# Redesigning a nanobody against HypA

Our target was the hydrogenase maturation factor HypA from Chlorobiales.

Target sequence: MSIAMSIVEIVTAKANEEHAEKINMIEIEIGSLAGVQREALEFCMESACKGTLADSAAVTIHELAALARCEECGYEFQPDFFFSRCSECGGFRVKIVQGKELKIRSINID

Starting nanobody, numbered sequentially like the target: QVQLVESGGGLVQTGDSLRLSCAASGRDFYIVMMGWFRQAPGKERELVAAIQWSGGRTYYADFAKGRFTISRDNAKNMLYLRMSSLKPEDTAVYYCAAPAYDLAEIDEDAGEYWGQGTQVTVSS

In silico complex, binder last:
Amino acid sequence: MSIAMSIVEIVTAKANEEHAEKINMIEIEIGSLAGVQREALEFCMESACKGTLADSAAVTIHELAALARCEECGYEFQPDFFFSRCSECGGFRVKIVQGKELKIRSINID
Amino acid sequence: QVQLVESGGGLVQTGDSLRLSCAASGRDFYIVMMGWFRQAPGKERELVAAIQWSGGRTYYADFAKGRFTISRDNAKNMLYLRMSSLKPEDTAVYYCAAPAYDLAEIDEDAGEYWGQGTQVTVSS
């Protein structure tokens, strides 16, 4: 099941719970480590929304840069993949504090 | 909801080759990348190699460069590690790992999923 199809299923279910007639806007957050290109997701969302409550919805996608902190030395850096080592000390204990997001931030409904 | 199962480990001799496999299964998941890690007795778990699931970009630990090859089959959700020129110091439990998203609940950060490991023992 594609990411776009899953988003539309979730927002449609939420809109139906609120007894909405239409979804006007879908706001999405993606972290740079998620491996999702914004333009590709925008294109897929257009197709996925057709024939649904979100058929004419405006889709906004926010990209978040990756940020990691080394738990050994405290250095903060931008990781280029999930399993990155600390760029300062080479340590393995690294916490990714931002960049793993794949979230529906908000929707606007009628 | 991703389940990872490793296979292909065993006892081999120095200089031998071995191919490890990892099968990813489950429903409604999106794999970002997969990697192989290893842990020898009394040592910390360390990265061996990783591969981006979509673009196929690879990453190797220094000790693996030139001897190990990571690959994947996206259609079968399979990850592989071909290990050649094996040495006694390669003896370890090898783990498959994947950051992945649960597509049924697109409201969370990626989860980190691990297999149970497969033993590789390299004798002199």

All structures and binding effects here were computed, not measured.

## Trial 1: A110P

We began in the binder's CDR3, where A110 rested against target F82 and shared a backbone hydrogen bond with target K100. With proline there, predicted affinity hardly moved, so the starting design remained the running best. Proline lost the hydrogen bond but packed against both residues, perhaps an even trade.

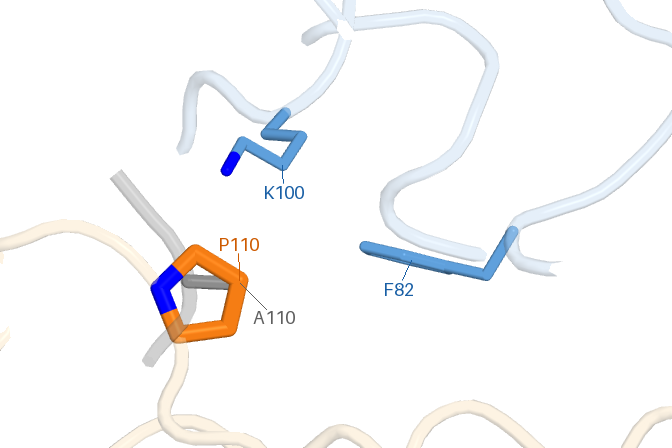
A110P beside target F82 and K100, with the old side chain gray, the new one orange and target residues blue. In every panel, a dashed line is a polar contact in that particular model; a bond that most other predictions lack is treated as absent in the text.

## Trial 2: D109N

Next door, binder D109 touched target K100, formed a salt bridge with K103 and sat near the like-charged E101. The predicted effect was neutral, and aspartate stayed. Asparagine kept only the K100 contact; losing an attraction and a repulsion together may have canceled out.

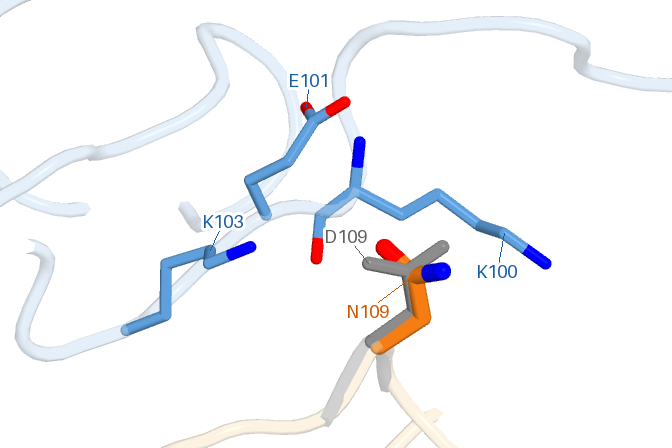
D109N with target K100, E101 and K103.

## Trial 3: A50L/Y101D

A50, in the binder's CDR2, touched target F83, while CDR3's Y101 lay against target A34, K100 and L102 and hydrogen-bonded to K100's backbone. The calculation strongly disfavored this pair, and it was dropped. No reliable binding arrangement emerged, so we can only suspect crowding by leucine or the loss of tyrosine's broad ring.

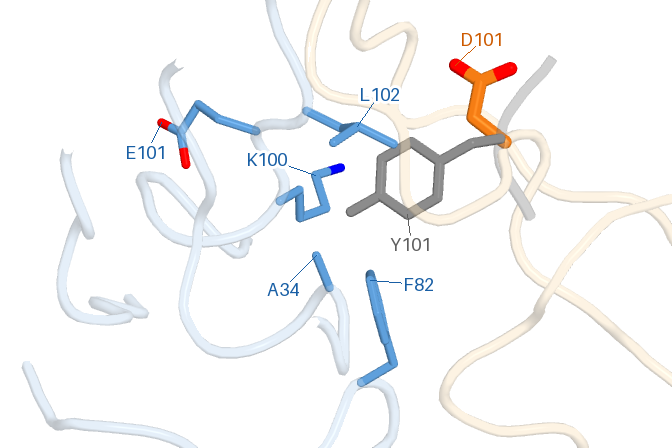
Y101D, overlaid on the earlier design's pose, with target A34, F82, K100, E101 and L102.

## Trial 4: Y59G/L103W/D109E

Here binder Y59, in CDR2, contacted target F81; L103, in CDR3, grazed the target's first helix; and D109 paired with target K103. Predicted affinity fell sharply, leaving the running best unchanged. The complex could not be modeled with confidence, and we cannot separate the removal of one aromatic ring from the addition of another or the longer acid.

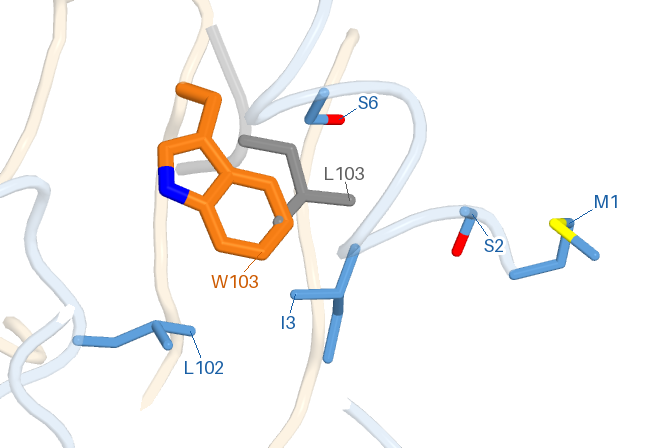
L103W with target M1, S2, I3, S6 and L102.

## Trial 5: L103Q/A110G

This trial combined the binder's lightly engaged L103 with A110, the neighbor of target F82 and K100. Together the replacements were predicted to weaken binding greatly, and neither was kept. Glutamine hydrogen-bonded to target S2, but glycine lost the F82 contact and the backbone bond. Since proline had lost that bond harmlessly, missing packing or a floppier loop seemed likelier explanations.

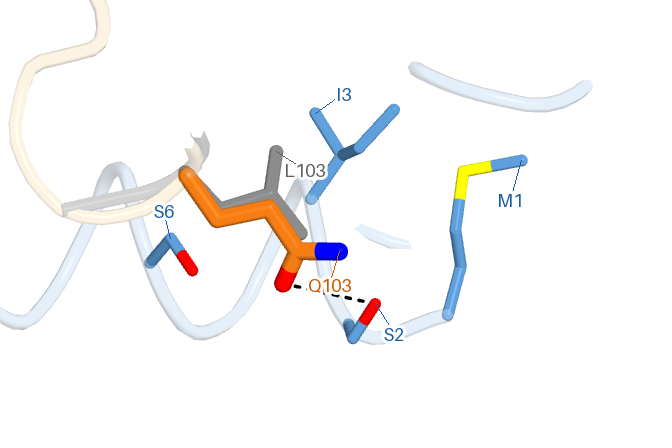
L103Q with target M1, S2, I3 and S6.

## Trial 6: R57A

Over in CDR2, binder R57 only brushed target D80. Shortening it left predicted affinity about the same, and we retained arginine. Alanine made no lasting contact, suggesting that this position contributed little at that stage.

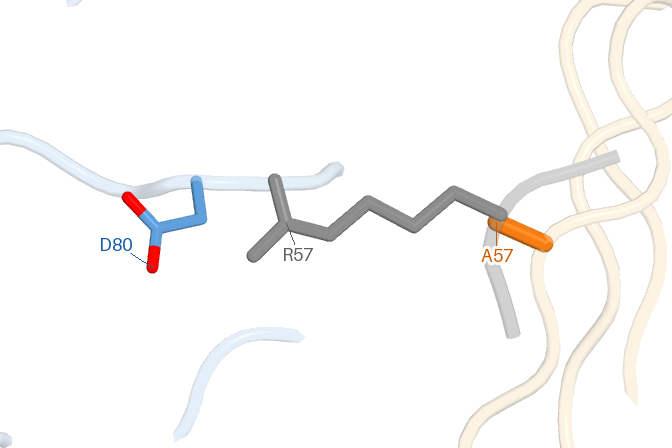
R57A with target D80.

## Trial 7: V32T/M33E

Now to the binder's CDR1, where V32 touched target A34 and F82, and M33 lay against the target's loop of three phenylalanines, F81, F82 and F83. Predicted affinity rose, and this became the running best.

Both new residues preserved the packing and added hydrogen bonds to target backbone: threonine to A34, glutamate to F82 and F83. Binder Q52 also gained one to D80, although D109's salt bridge and A110's backbone bond disappeared. Even a greasy loop has polar backbone groups, and satisfying them plausibly helped, though neither replacement was tested alone.

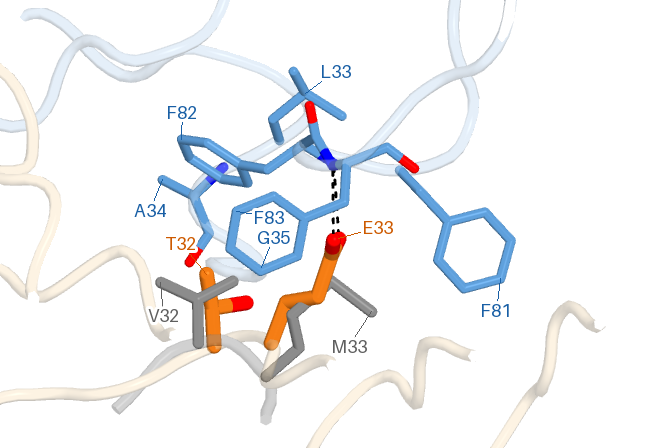
V32T/M33E with target L33, A34, G35, F81, F82 and F83.

## Trial 8: Y30F/E33M/Y101F

All three binder residues combined packing with hydrogen bonds to target backbone: CDR1's Y30 bonded to A34 and G35, E33 to F82 and F83, and Y101 to K100. The predicted effect was strongly negative, and the variant was discarded. The new side chains still packed, but all those bonds vanished, as did binder T32's and Q52's. Hydrophobic contact alone apparently could not substitute.

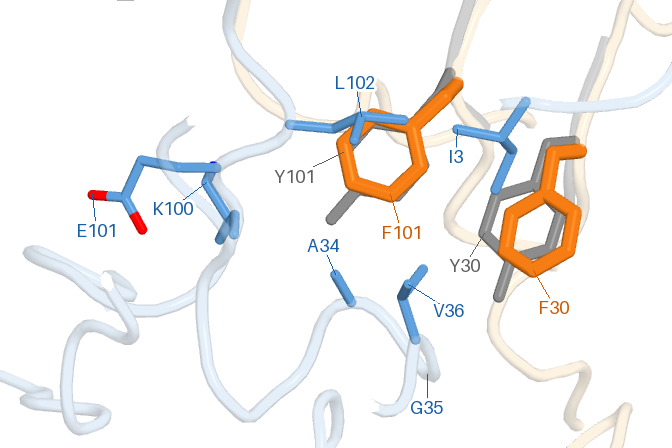
Y30F and Y101F with target I3, A34, G35, V36, K100, E101 and L102.

## Trial 9: A97L

At the base of CDR3, binder A97 touched target F83. The calculation was indifferent to leucine, so alanine remained. The larger side chain met the same phenylalanine, seemingly finding room but no new partner.

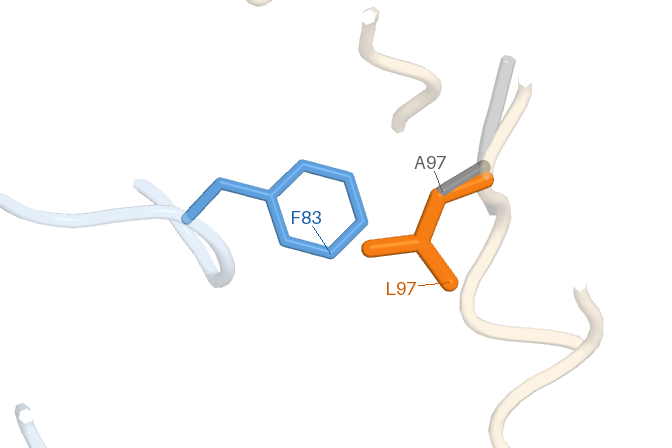
A97L with target F83.

## Trial 10: Q52L

Binder Q52, in CDR2, leaned on target F81 and hydrogen-bonded to the backbone of D80. Predicted affinity was essentially unchanged, as was the running best. Leucine kept the packing without the bond, so this particular bond appeared dispensable.

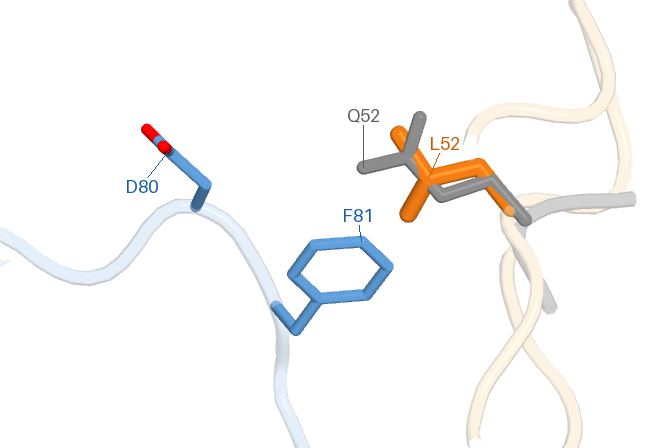
Q52L with target D80 and F81.

## Trial 11: Y101L/A104M

We returned to binder Y101, spanning target A34, K100 and L102, along with CDR3's A104, which skimmed target I10. Predicted affinity was far lower, and both replacements were rejected. Methionine reached target I10, K103 and I104 and gained a backbone bond with L102. Leucine, however, only grazed target F82 and K100, and binder T32 lost its hydrogen bond. The new contacts probably could not make up for tyrosine's.

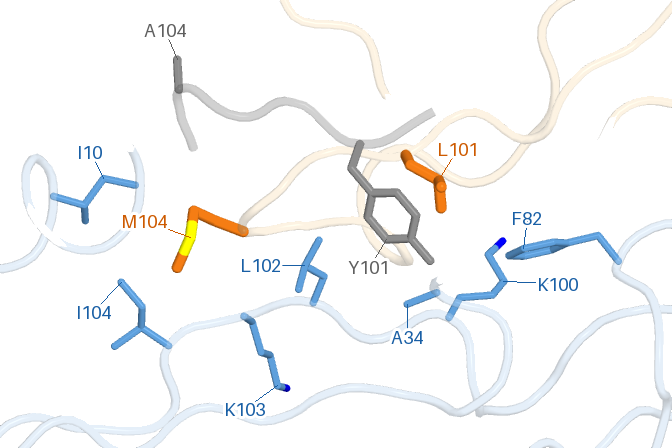
Y101L/A104M with target I10, A34, F82, K100, L102, K103 and I104.

## Trial 12: I106L

In CDR3, binder I106 contacted S6, I7 and I10 on the target's helix and L102 through I104 on its strand, sharing a backbone hydrogen bond with I104. Leucine was predicted to strengthen binding, giving a new running best. It kept that bond but packed against only target I10, L102 and I104. Meanwhile, binder Y30 reached target L102 and D109 regained its salt bridge. Perhaps moving the side-chain branch outward let the loop settle better.

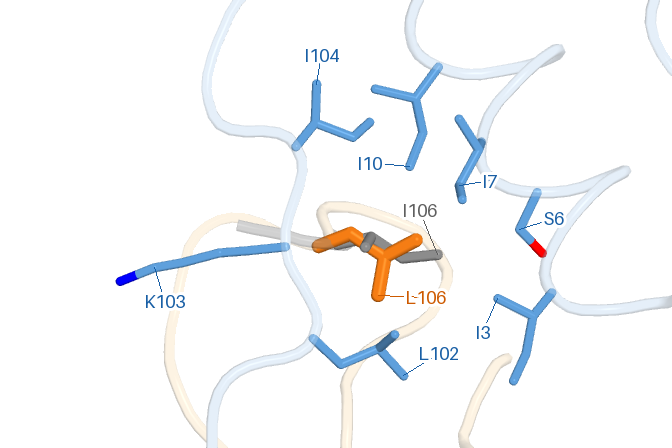
I106L with target I3, S6, I7, I10, L102, K103 and I104.

## Trial 13: L103Q

This time binder L103, still loosely touching target I3, S6 and I10, was replaced alone. The predicted effect was negligible, and leucine stayed. Glutamine touched target I3 and hydrogen-bonded to S6 and M1's backbone, perhaps merely replacing bonds to water. That pointed to A110G as the problem in trial 5, although the background differed.

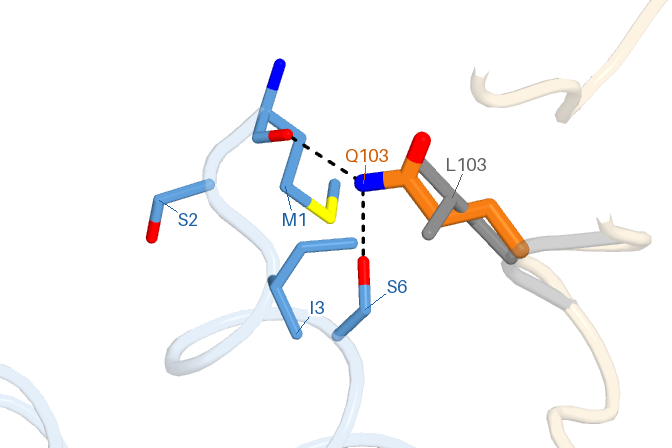
L103Q with target M1, S2, I3 and S6.

## Trial 14: G55S/D107N/A110P

Binder G55, in CDR2, had no stable target contact; in CDR3, D107 brushed target K103 and A110 touched F82. The calculation favored this trio, making it the running best. Serine and asparagine added no contacts, while proline added target K100, and binder D109 no longer sat near target E101. Proline may have stiffened the loop, and the backbone bond it cost in trial 1 was already gone. Still, we cannot credit any single replacement.

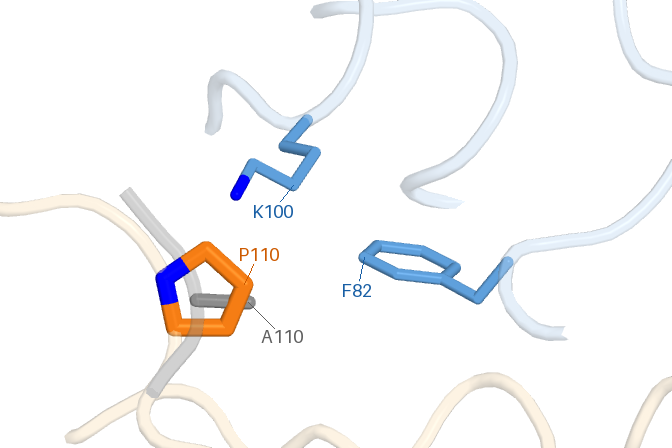
A110P with target F82 and K100.

## Trial 15: E33M/N107D

These replacements restored two starting residues: binder E33 had been bonded to the target's phenylalanine loop, and N107 barely reached target K103. Predicted affinity fell, so neither was adopted. Position 107's contacts were unchanged. Methionine kept the packing but lost both hydrogen bonds, and binder Q52 and R57 lost contacts with the same loop, making position 33 the likelier cause.

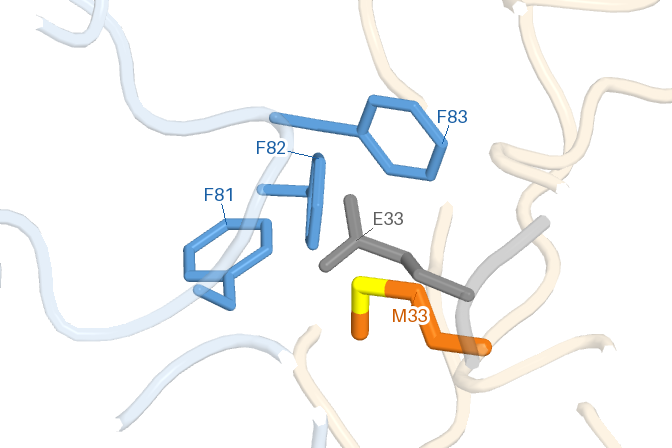
E33M with target F81, F82 and F83.

## Trial 16: P99N

Binder P99, in CDR3, sat against target F82 and F83. Asparagine was disfavored by the calculation, and proline stayed. Both contacts survived, but binder Y59 lost target R85 and D109 lost its salt bridge. A rigid, nonpolar ring probably suited these phenylalanines better than an amide did.

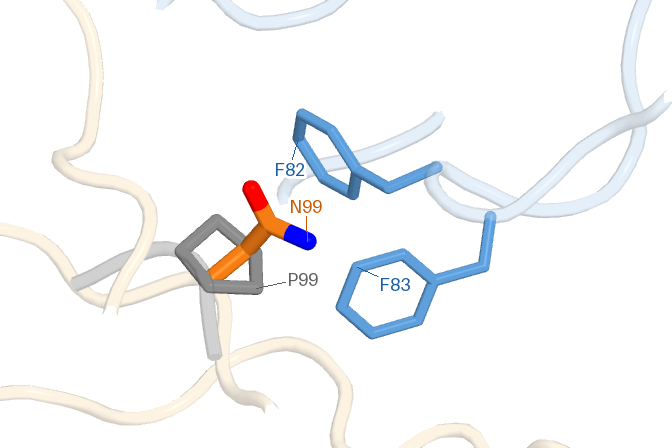
P99N with target F82 and F83.

## What this target wants from a binder

The overall best came from trial 14 and carried V32T/M33E/G55S/I106L/D107N/A110P. Its interface was modeled with confidence, and its predicted affinity was far higher than at the start.

Final sequence: QVQLVESGGGLVQTGDSLRLSCAASGRDFYITEMGWFRQAPGKERELVAAIQWSSGRTYYADFAKGRFTISRDNAKNMLYLRMSSLKPEDTAVYYCAAPAYDLAELNEDPGEYWGQGTQVTVSS

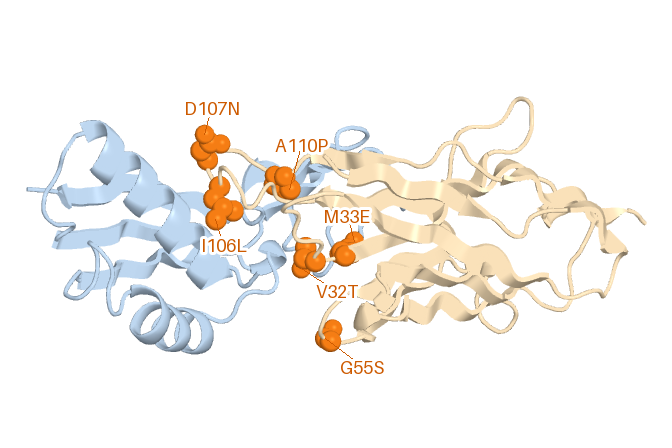
The whole final complex, with the target pale blue, the binder pale orange and side chains that differ from the start as orange spheres.

So what should we take away? The predictions favored surrounding target F81, F82 and F83 with hydrophobic side chains, including binder F37, L47, Y59 and P99. They also favored residues that pack while hydrogen-bonding to target backbone: tyrosine at binder positions 30 and 101, threonine at 32 and glutamate at 33, though these were only tested in combinations. Leucine suited binder position 106, between the target's helix and strand, and alanine or proline suited 110.

Binder positions 52, 57, 97, 103 and 109 each tolerated a single replacement without predicted gain. The calculations argued against asparagine at 99, and against combinations that removed Y101, stripped several backbone-binding groups or put glycine at 59 or 110.